Scientist: The target is a GNAT superfamily N-acetyltransferase from Actinomycetes, possibly a single domain of it: MFTIRPSTTADRPGVRDLILARSDWLEQRGMETWRDAAESVADLAGEDGGGMWVVQAGQQIIGTTTLQDQAPPEWTADEAAQPALYLFTTATHPDWREHRIGTQIAWWALDHAAQRDLDWVRRGCYFDGLAALYRQQGYTLVRTTQRNTRTLHMFQHPAQLRSDVVLTAATEAPDLPAR

The starting design is a 69-residue minibinder: MSDDEEYEEFDILSDILDYLYENGVDLAYIFEVLRLIREYLKSKGALYIYNWLLLFVLMQMQDPDEDDD

Predicted structure:
């Protein structure tokens, strides 16, 4: 039903629509909106090295996340030497909230990292509510650190094969020469 | 470039982006500045620093409730 895959430039309209839908939901709750960034975020779809992945339901983009292999600077050299997947900034479509796509992405990342023989999935957040959500998803707080006026909560979870995730990797044929 | 030079350049550039964000500059403009920074870093063979900065900017867009419960 749901697939997850790296984004392409063809995904830009769907990503824009997702960000606008999320912005509508945030505005209804009186929260800061991402509306003015919708085109900028959409332009990240298919960007080389940008690391954006999409979740699809049929032809609709219902989620995005960003994956990178390189540790952000807040992780120590010893931590960064451990092979890990860095998962950041998940956006989900409000019409699909009953499926908890954000949690499915968080658990899919564990399976994806394990299939790549990585040790960890790592994340960071500024909001106490997200920190509580990440704990409910099974992630462990490593530490907090001050980043300017905000507190960064740094989380990790061992990579873990998961057969219970509803997101299915789309088959992505490599660009191989004919043989 | 040494590891210290890499972290110093990241710190300077992230401080600029953070200053813009904290002073209420629209996210669209912050992405435009990030795009200019990308071209600068590409010209120096340091595009990996752009990936750190991209992640830094994307974290400003964190949704306080990813699952909408």
């Amino acid at each position: 039903m749901f697939t997850i895959r790296p984004s392409t430039t063809a995904d830009r309209p769907g990503v824009r629509d997702l960000i606008l839908a999320r912005s509508d939901w945030l505005e209804q709750r009186g929260m800061e909106t991402w509306r003015d960034a919708a085109e900028s975020v959409a332009d990240l779809a298919g960007e080389d090295g940008g690391g954006m992945w999409v979740v699809q339901a049929g032809q609709q983009i219902i989620g995005t996340t960003t994956l990178q292999d390189q540790a952000p600077p807040e992780w120590t050299a010893d931590e960064a030497a451990q092979p890990a997947l860095y998962l950041f900034t998940t956006a989900t479509h409000p019409d699909w909230r009953e499926h908890r796509i954000g949690t499915q992405i968080a658990w899919w990342a564990l399976d994806h990292a394990a299939q790549r023989d990585l040790d960890w999935v790592r994340r960071g957040c500024y909001f106490d509510g997200l920190a509580a959500l990440y704990r409910q998803q099974g992630y462990t707080l490593v530490r907090t650190t001050q980043r300017n006026t905000r507190t960064l909560h740094m989380f990790q979870h061992p990579a873990q094969l998961r057969s219970d995730v509803v997101l299915t990797a789309a088959t992505e044929a490599p660009d191989l020469p004919a043989r | 470039m040494s590891d210290d030079e890499e972290y110093e350049e990241f710190d300077i550039l992230s401080d600029i982006l953070d200053y813009l964000y904290e002073n209420g500059v629209d996210l669209a403009y912050i992405f435009e500045v990030l795009r200019l920074i990308r071209e600068y870093l590409k010209s120096k063979g340091a595009l990996y620093i752009y990936n750190w900065l991209l992640l830094f900017v994307l974290m400003q867009m964190q949704d306080p409730d990813e699952d909408d419960d």

Where does it sit?

Colleague: Helix 3 lies along target L44 and the strands carrying F88 and Y126. Helix 1 runs past target P73, N148 and R150, helix 2 meets target A37 and E47, and the acidic tail reaches target R22 and R97. All structures and binding effects here come from a computer model, not from measurement.

Scientist: Take the start as the reference, to be replaced whenever a design does better. What verdict would you give the binder mutations D18S/W52F?

Colleague: Neutral; predicted binding is flat, so the reference stays. In helix 1, S18 gives up the salt bridge to target R150 and hydrogen-bonds to target N148. In helix 3, F52 lacks the indole NH that bonded to the target's A71 backbone, but rests against target Q70, A71 and P72. Gains and losses may cancel.

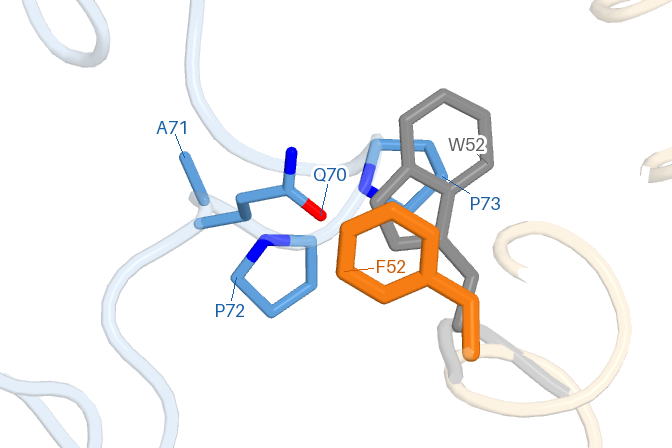
W52F near target Q70, A71, P72 and P73, with the old side chain gray, the new one orange and target residues blue. These views use one predicted model apiece and draw its polar contacts as dashes; the discussion ignores those that don't recur across predictions.

Scientist: Does D65E make the binder bind the target better?

Colleague: No, predicted binding stays about the same, and D65 is kept. This tail residue retains its backbone hydrogen bond to target R22, while the longer glutamate trades a salt bridge with target R29 for contact with target W25 and M31, apparently an even exchange.

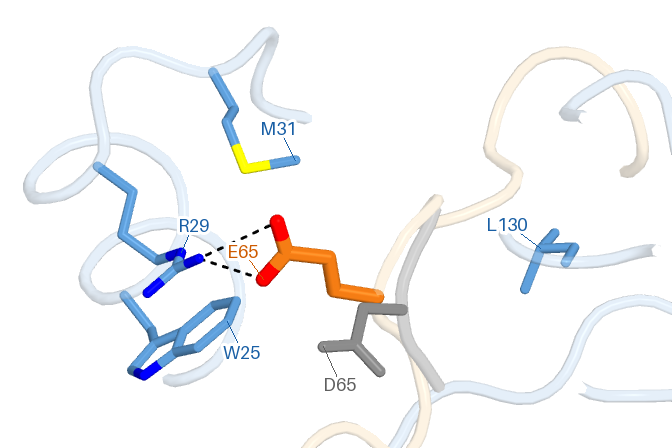
D65E with target W25, R29, M31 and L130.

Scientist: Is binding enhanced by the N51Y variant?

Colleague: Yes, it is predicted to be enhanced, and this becomes the reference. In helix 3, N51 only grazes target G49 and Q68. Tyrosine lies against target L44, G49 and G50 and hydrogen-bonds to target E47 and the D48 backbone. A ring with a polar tip seems to suit this partly greasy, partly polar spot. The binder also shifts, bringing D18 to target R147 and Y21 to target E32, which may contribute.

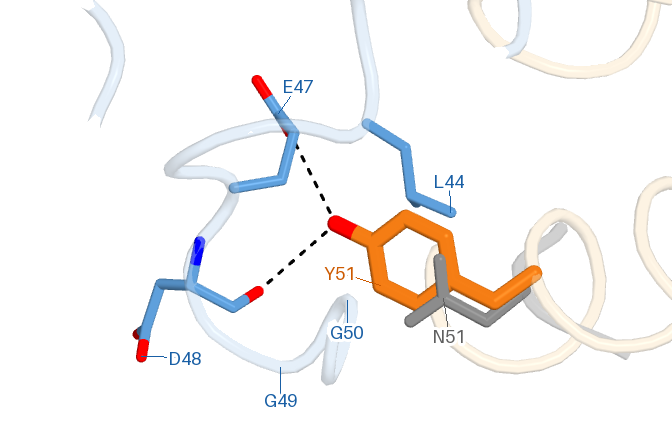
N51Y with target L44, E47, D48, G49 and G50, the old binder overlaid on the new pose.

Scientist: What is the verdict on L55F?

Colleague: Strongly unfavourable; predicted binding drops sharply, so L55 stays. This helix 3 leucine touches target T66 and F88, and phenylalanine keeps only F88. Helix 1 also loses links to target R147 and E32, suggesting that the bulkier ring disturbs how the whole binder sits.

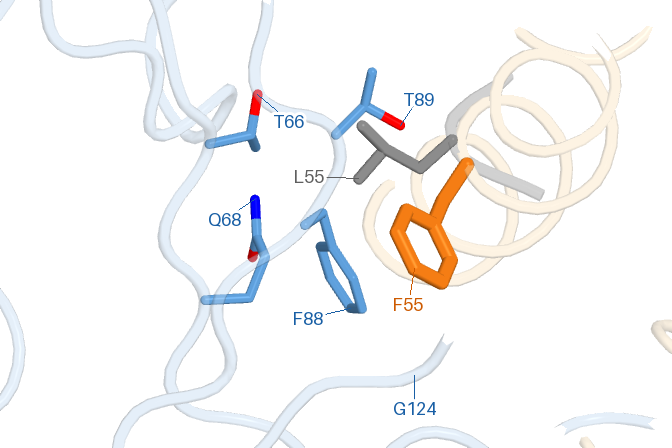
L55F with target T66, Q68, F88, T89 and G124.

Scientist: Does F10Y make it bind better?

Colleague: No, it is predicted to bind far worse, and F10 stays. The helix 1 ring still meets target P73, and its new hydroxyl hydrogen-bonds to target E74 and R147. However, binder D18 loses its salt bridge to that arginine, and Y21 leaves target E32. The new bonds may come at the expense of more useful ones.

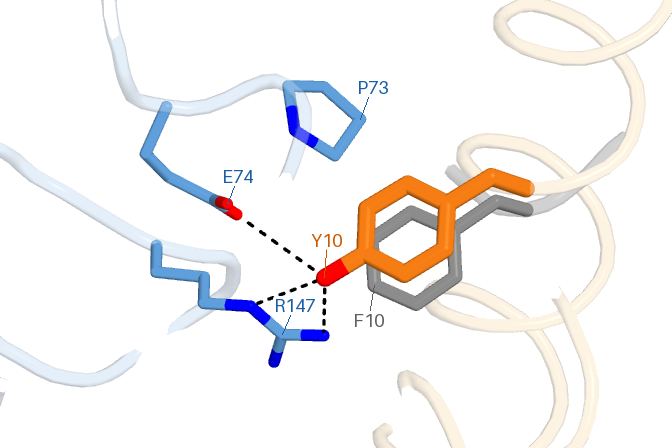
F10Y with target P73, E74 and R147.

Scientist: Is binding enhanced by R38H?

Colleague: No, it is diminished in the prediction, so R38 remains. The arginine reaches from helix 2 to form a salt bridge with target E47. Histidine, shorter and mostly uncharged, finds no lasting partner, which probably explains the loss.

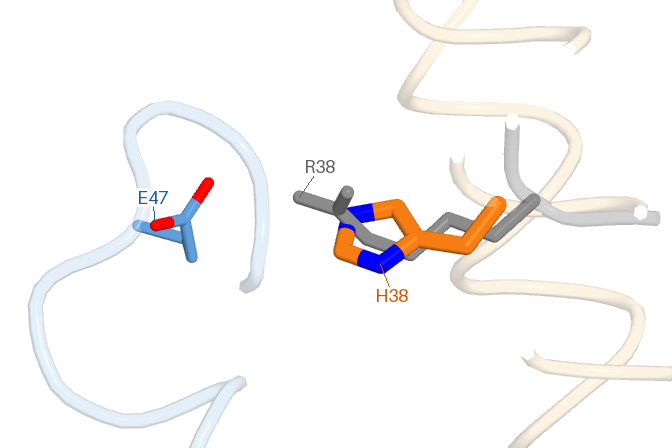
R38H with target E47.

Scientist: What verdict would you give W52F/Q60M?

Colleague: Favourable; predicted binding goes up, and both mutations enter the reference. W52 touches target Q70 and P72, whereas the smaller F52 nestles among target Q68, A71, P72 and F88. Further along helix 3, M60 replaces a hydrogen bond to target R150 with nonpolar contact and stays against target Y126. Closer packing is a plausible cause, but neither mutation can claim the gain alone, and W52F was earlier part of a neutral pair.

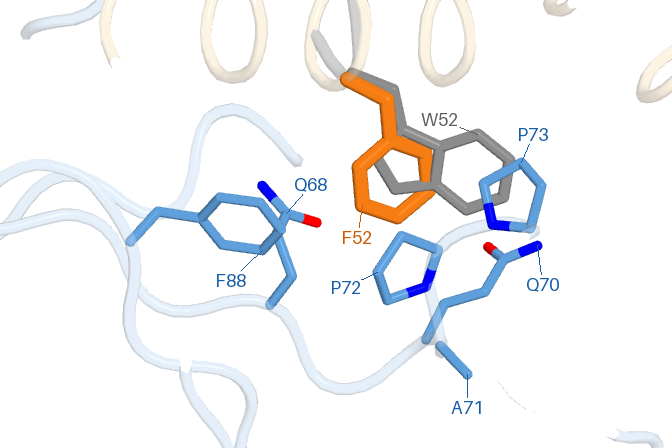
W52F with target Q68, Q70, A71, P72, P73 and F88.

Scientist: Does R35K/L55I improve binding?

Colleague: No, predicted binding is worse, and neither is kept. In helix 2, K35 fails to hold the arginine's salt bridge with target D43. I55 keeps target F88 but exchanges T66 for T89, while the neighbouring binder F56 loses target P72 and F88. The lysine's shorter reach or the isoleucine's branching could be responsible.

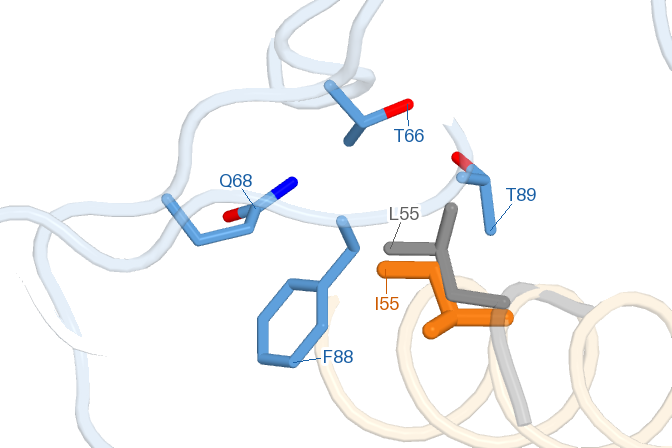
L55I with target T66, Q68, F88 and T89.

Scientist: Is binding enhanced by M59W?

Colleague: No, it is predicted to be greatly diminished, so M59 stays. This helix 3 methionine lies on target strand residues F88, G124 and Y126. Tryptophan keeps these, adds target L152 and hydrogen-bonds to target T89. But binder F56 comes away from target P72 and F88, and Y51 loses its bond to the target's D48 backbone. The rigid ring probably crowds a space that flexible methionine fits.

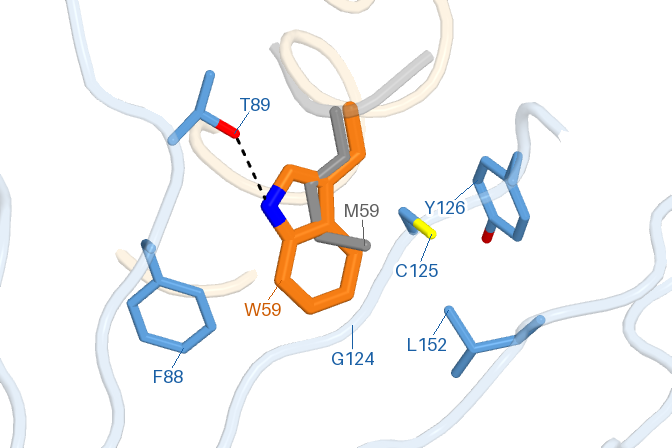
M59W with target F88, T89, G124, C125, Y126 and L152.

Scientist: And the verdict on F56W?

Colleague: Strongly unfavourable; predicted binding falls a long way, and the reference holds. From helix 3, F56 contacts target P72, F88 and R147. Tryptophan keeps R147 and hydrogen-bonds to target Y126, but abandons P72 and F88. The new polar bond seems a poor substitute for that hydrophobic fit.

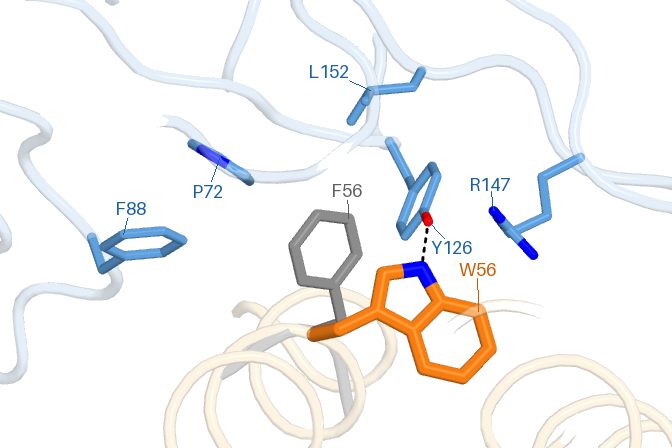
F56W with target P72, F88, Y126, R147 and L152.

Scientist: Does E22D make it bind better?

Colleague: Yes, predicted binding goes up, making this the reference. Either acid in helix 1 hydrogen-bonds to target T149 and forms a salt bridge with target R150, so those contacts don't explain the gain. Binder D15 does acquire a hydrogen bond to target N148; perhaps the shorter side chain lets the helix settle better against this loop.

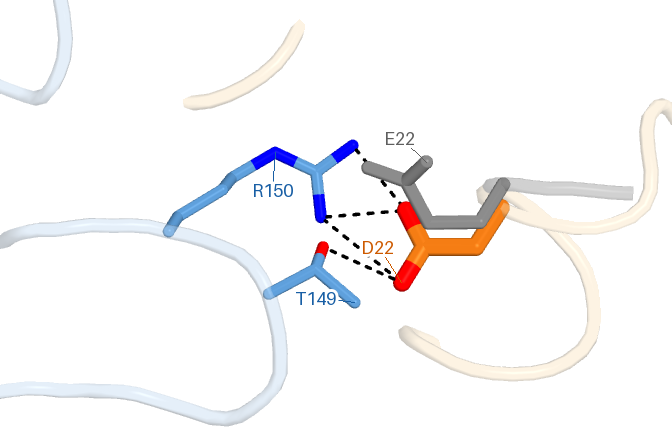
E22D with target T149 and R150.

Scientist: Is binding enhanced by Y48Q?

Colleague: No, the model has it diminished, and Y48 stays. In helix 3, glutamine keeps the tyrosine's contact with target Q70 and adds a hydrogen bond to target Q68. Yet binder D15 and D18 lose their hydrogen bonds to target N148. Those losses, or the missing ring surface, may outweigh the new bond.

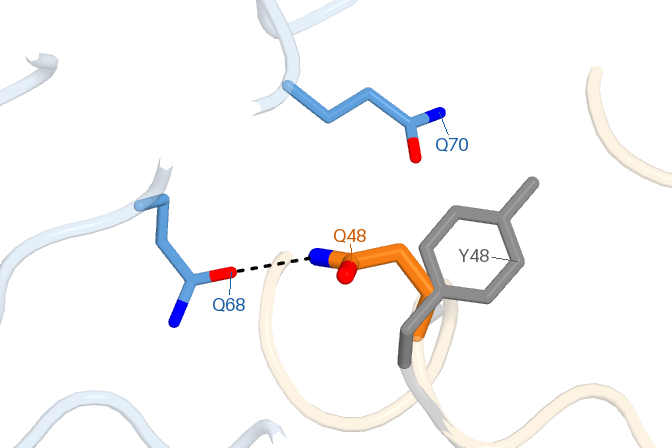
Y48Q with target Q68 and Q70.

Scientist: What verdict would you give D67E?

Colleague: Neutral; computed binding is flat, and the reference is unchanged. In the tail, D67 only brushes target G102, T103 and L133. Glutamate reaches a salt bridge with target R123 and touches target L130. Those contacts look helpful, but may count for little in a tail that is probably mobile.

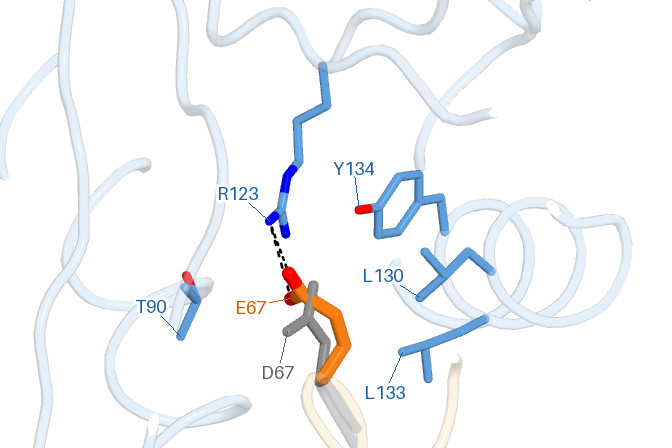
D67E with target T90, R123, L130, L133 and Y134.

Scientist: Does M61I improve binding?

Colleague: No, predicted binding stays about the same, so M61 remains. At the end of helix 3, methionine lies against target W34 and makes a backbone hydrogen bond to it. Isoleucine touches target E32, T33 and W34, and a backbone bond to W34 now comes from binder L58. Either hydrophobic side chain seems to serve.

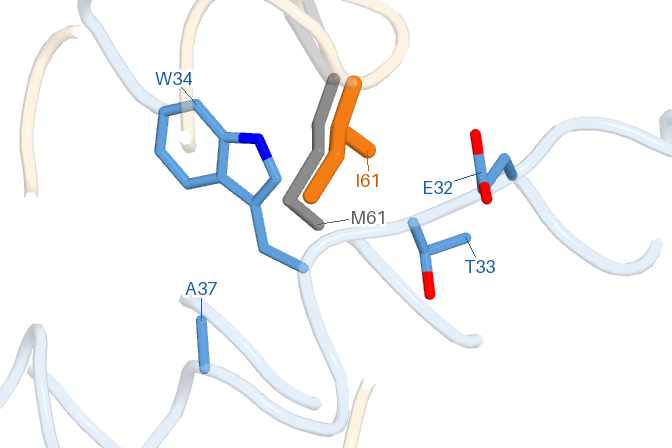
M61I with target E32, T33, W34 and A37.

Scientist: Is binding enhanced by Y21V?

Colleague: No, predicted binding is sharply diminished, and Y21 stays. This helix 1 tyrosine spans target E32 and R150, hydrogen-bonding to the glutamate. Valine scarcely reaches R150, and binder L27 also loses target E32. Bridging that gap probably takes a long side chain.

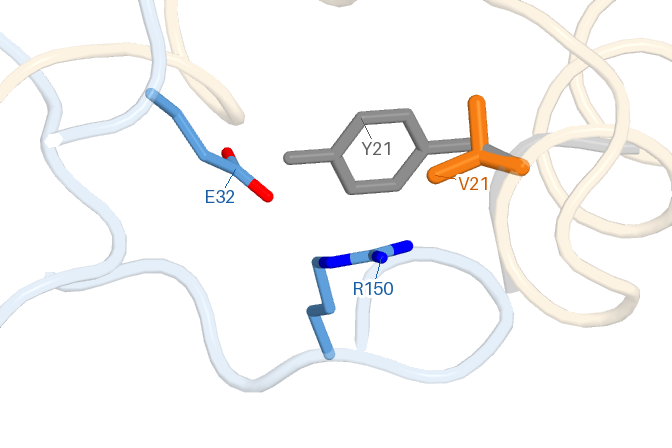
Y21V with target E32 and R150.

Scientist: What is the verdict on D18T/P64Y?

Colleague: Neutral; predicted binding is level, and neither is adopted. T18 still touches target R147 and N148 but loses the aspartate's salt bridge and hydrogen bond. Binder D11 and D15 pair with R147 instead, possibly compensating. In the tail, Y64 trades the proline's contact with target F127 for target G129, L130 and L133. The separate effects are unknown.

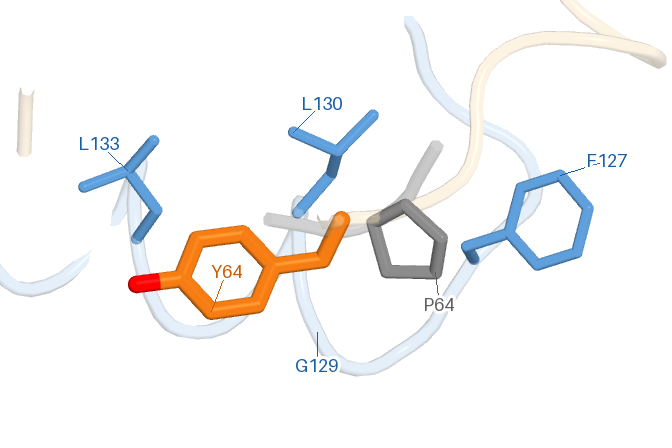
P64Y with target F127, G129, L130 and L133.

Scientist: Does D15E/M60Q make it bind better?

Colleague: No, it is predicted to bind much worse, so both are dropped. In helix 1, E15 loses the aspartate's hydrogen bond to target N148 and finds no stable replacement. Q60 touches target Y126 and R150 as methionine does, but is more polar. A preference for methionine would fit the earlier W52F/Q60M gain, though neither pair isolates it.

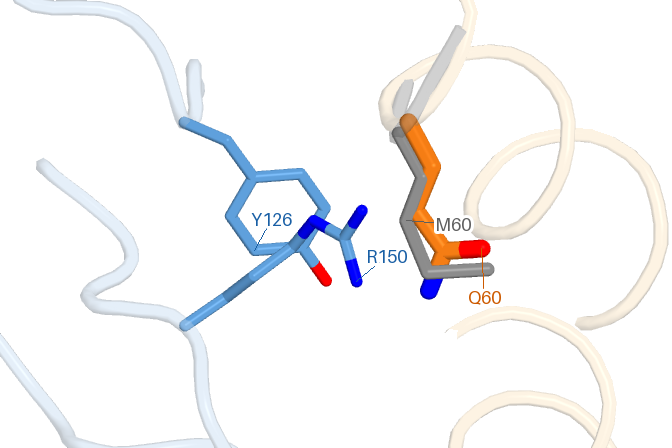
M60Q with target Y126 and R150.

Scientist: Which design comes out best overall?

Colleague: The one carrying E22D/N51Y/W52F/Q60M, predicted to bind far better than the start, with a confidently modelled interface: MSDDEEYEEFDILSDILDYLYDNGVDLAYIFEVLRLIREYLKSKGALYIYYFLLLFVLMMMQDPDEDDD

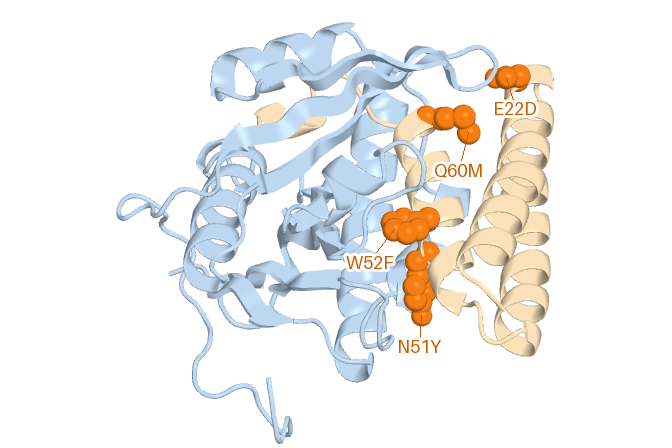
The final complex, with the target pale blue, the binder pale orange and side chains that differ from the start as orange spheres.

Scientist: So what does this target want from a binder?

Colleague: The predictions favour a closely fitted hydrophobic helix 3, with L55, F56 and M59 around target F88. Larger rings at any of these positions are costly. Y51 supplies both a ring and hydrogen bonds at the target's E47–G50 loop, Y48 does better than glutamine beside target Q70, and F52 and M60 are favoured as a pair.

Around that core, the predictions favour R38 opposite target E47, Y21 between target E32 and R150, and the short acid D22 at target T149 and R150. F10 does better without a hydroxyl, and D15 and R35 are worth keeping, though they were only changed in pairs. Position 61 and the tail look tolerant of the mutations tried, as does position 18 within its pairs.

Avoid shortening the side chains at 21 and 38, and avoid adding bulk or hydrogen bonds that displace existing contacts. In these predictions, a local gain often comes with a worse fit elsewhere along the interface.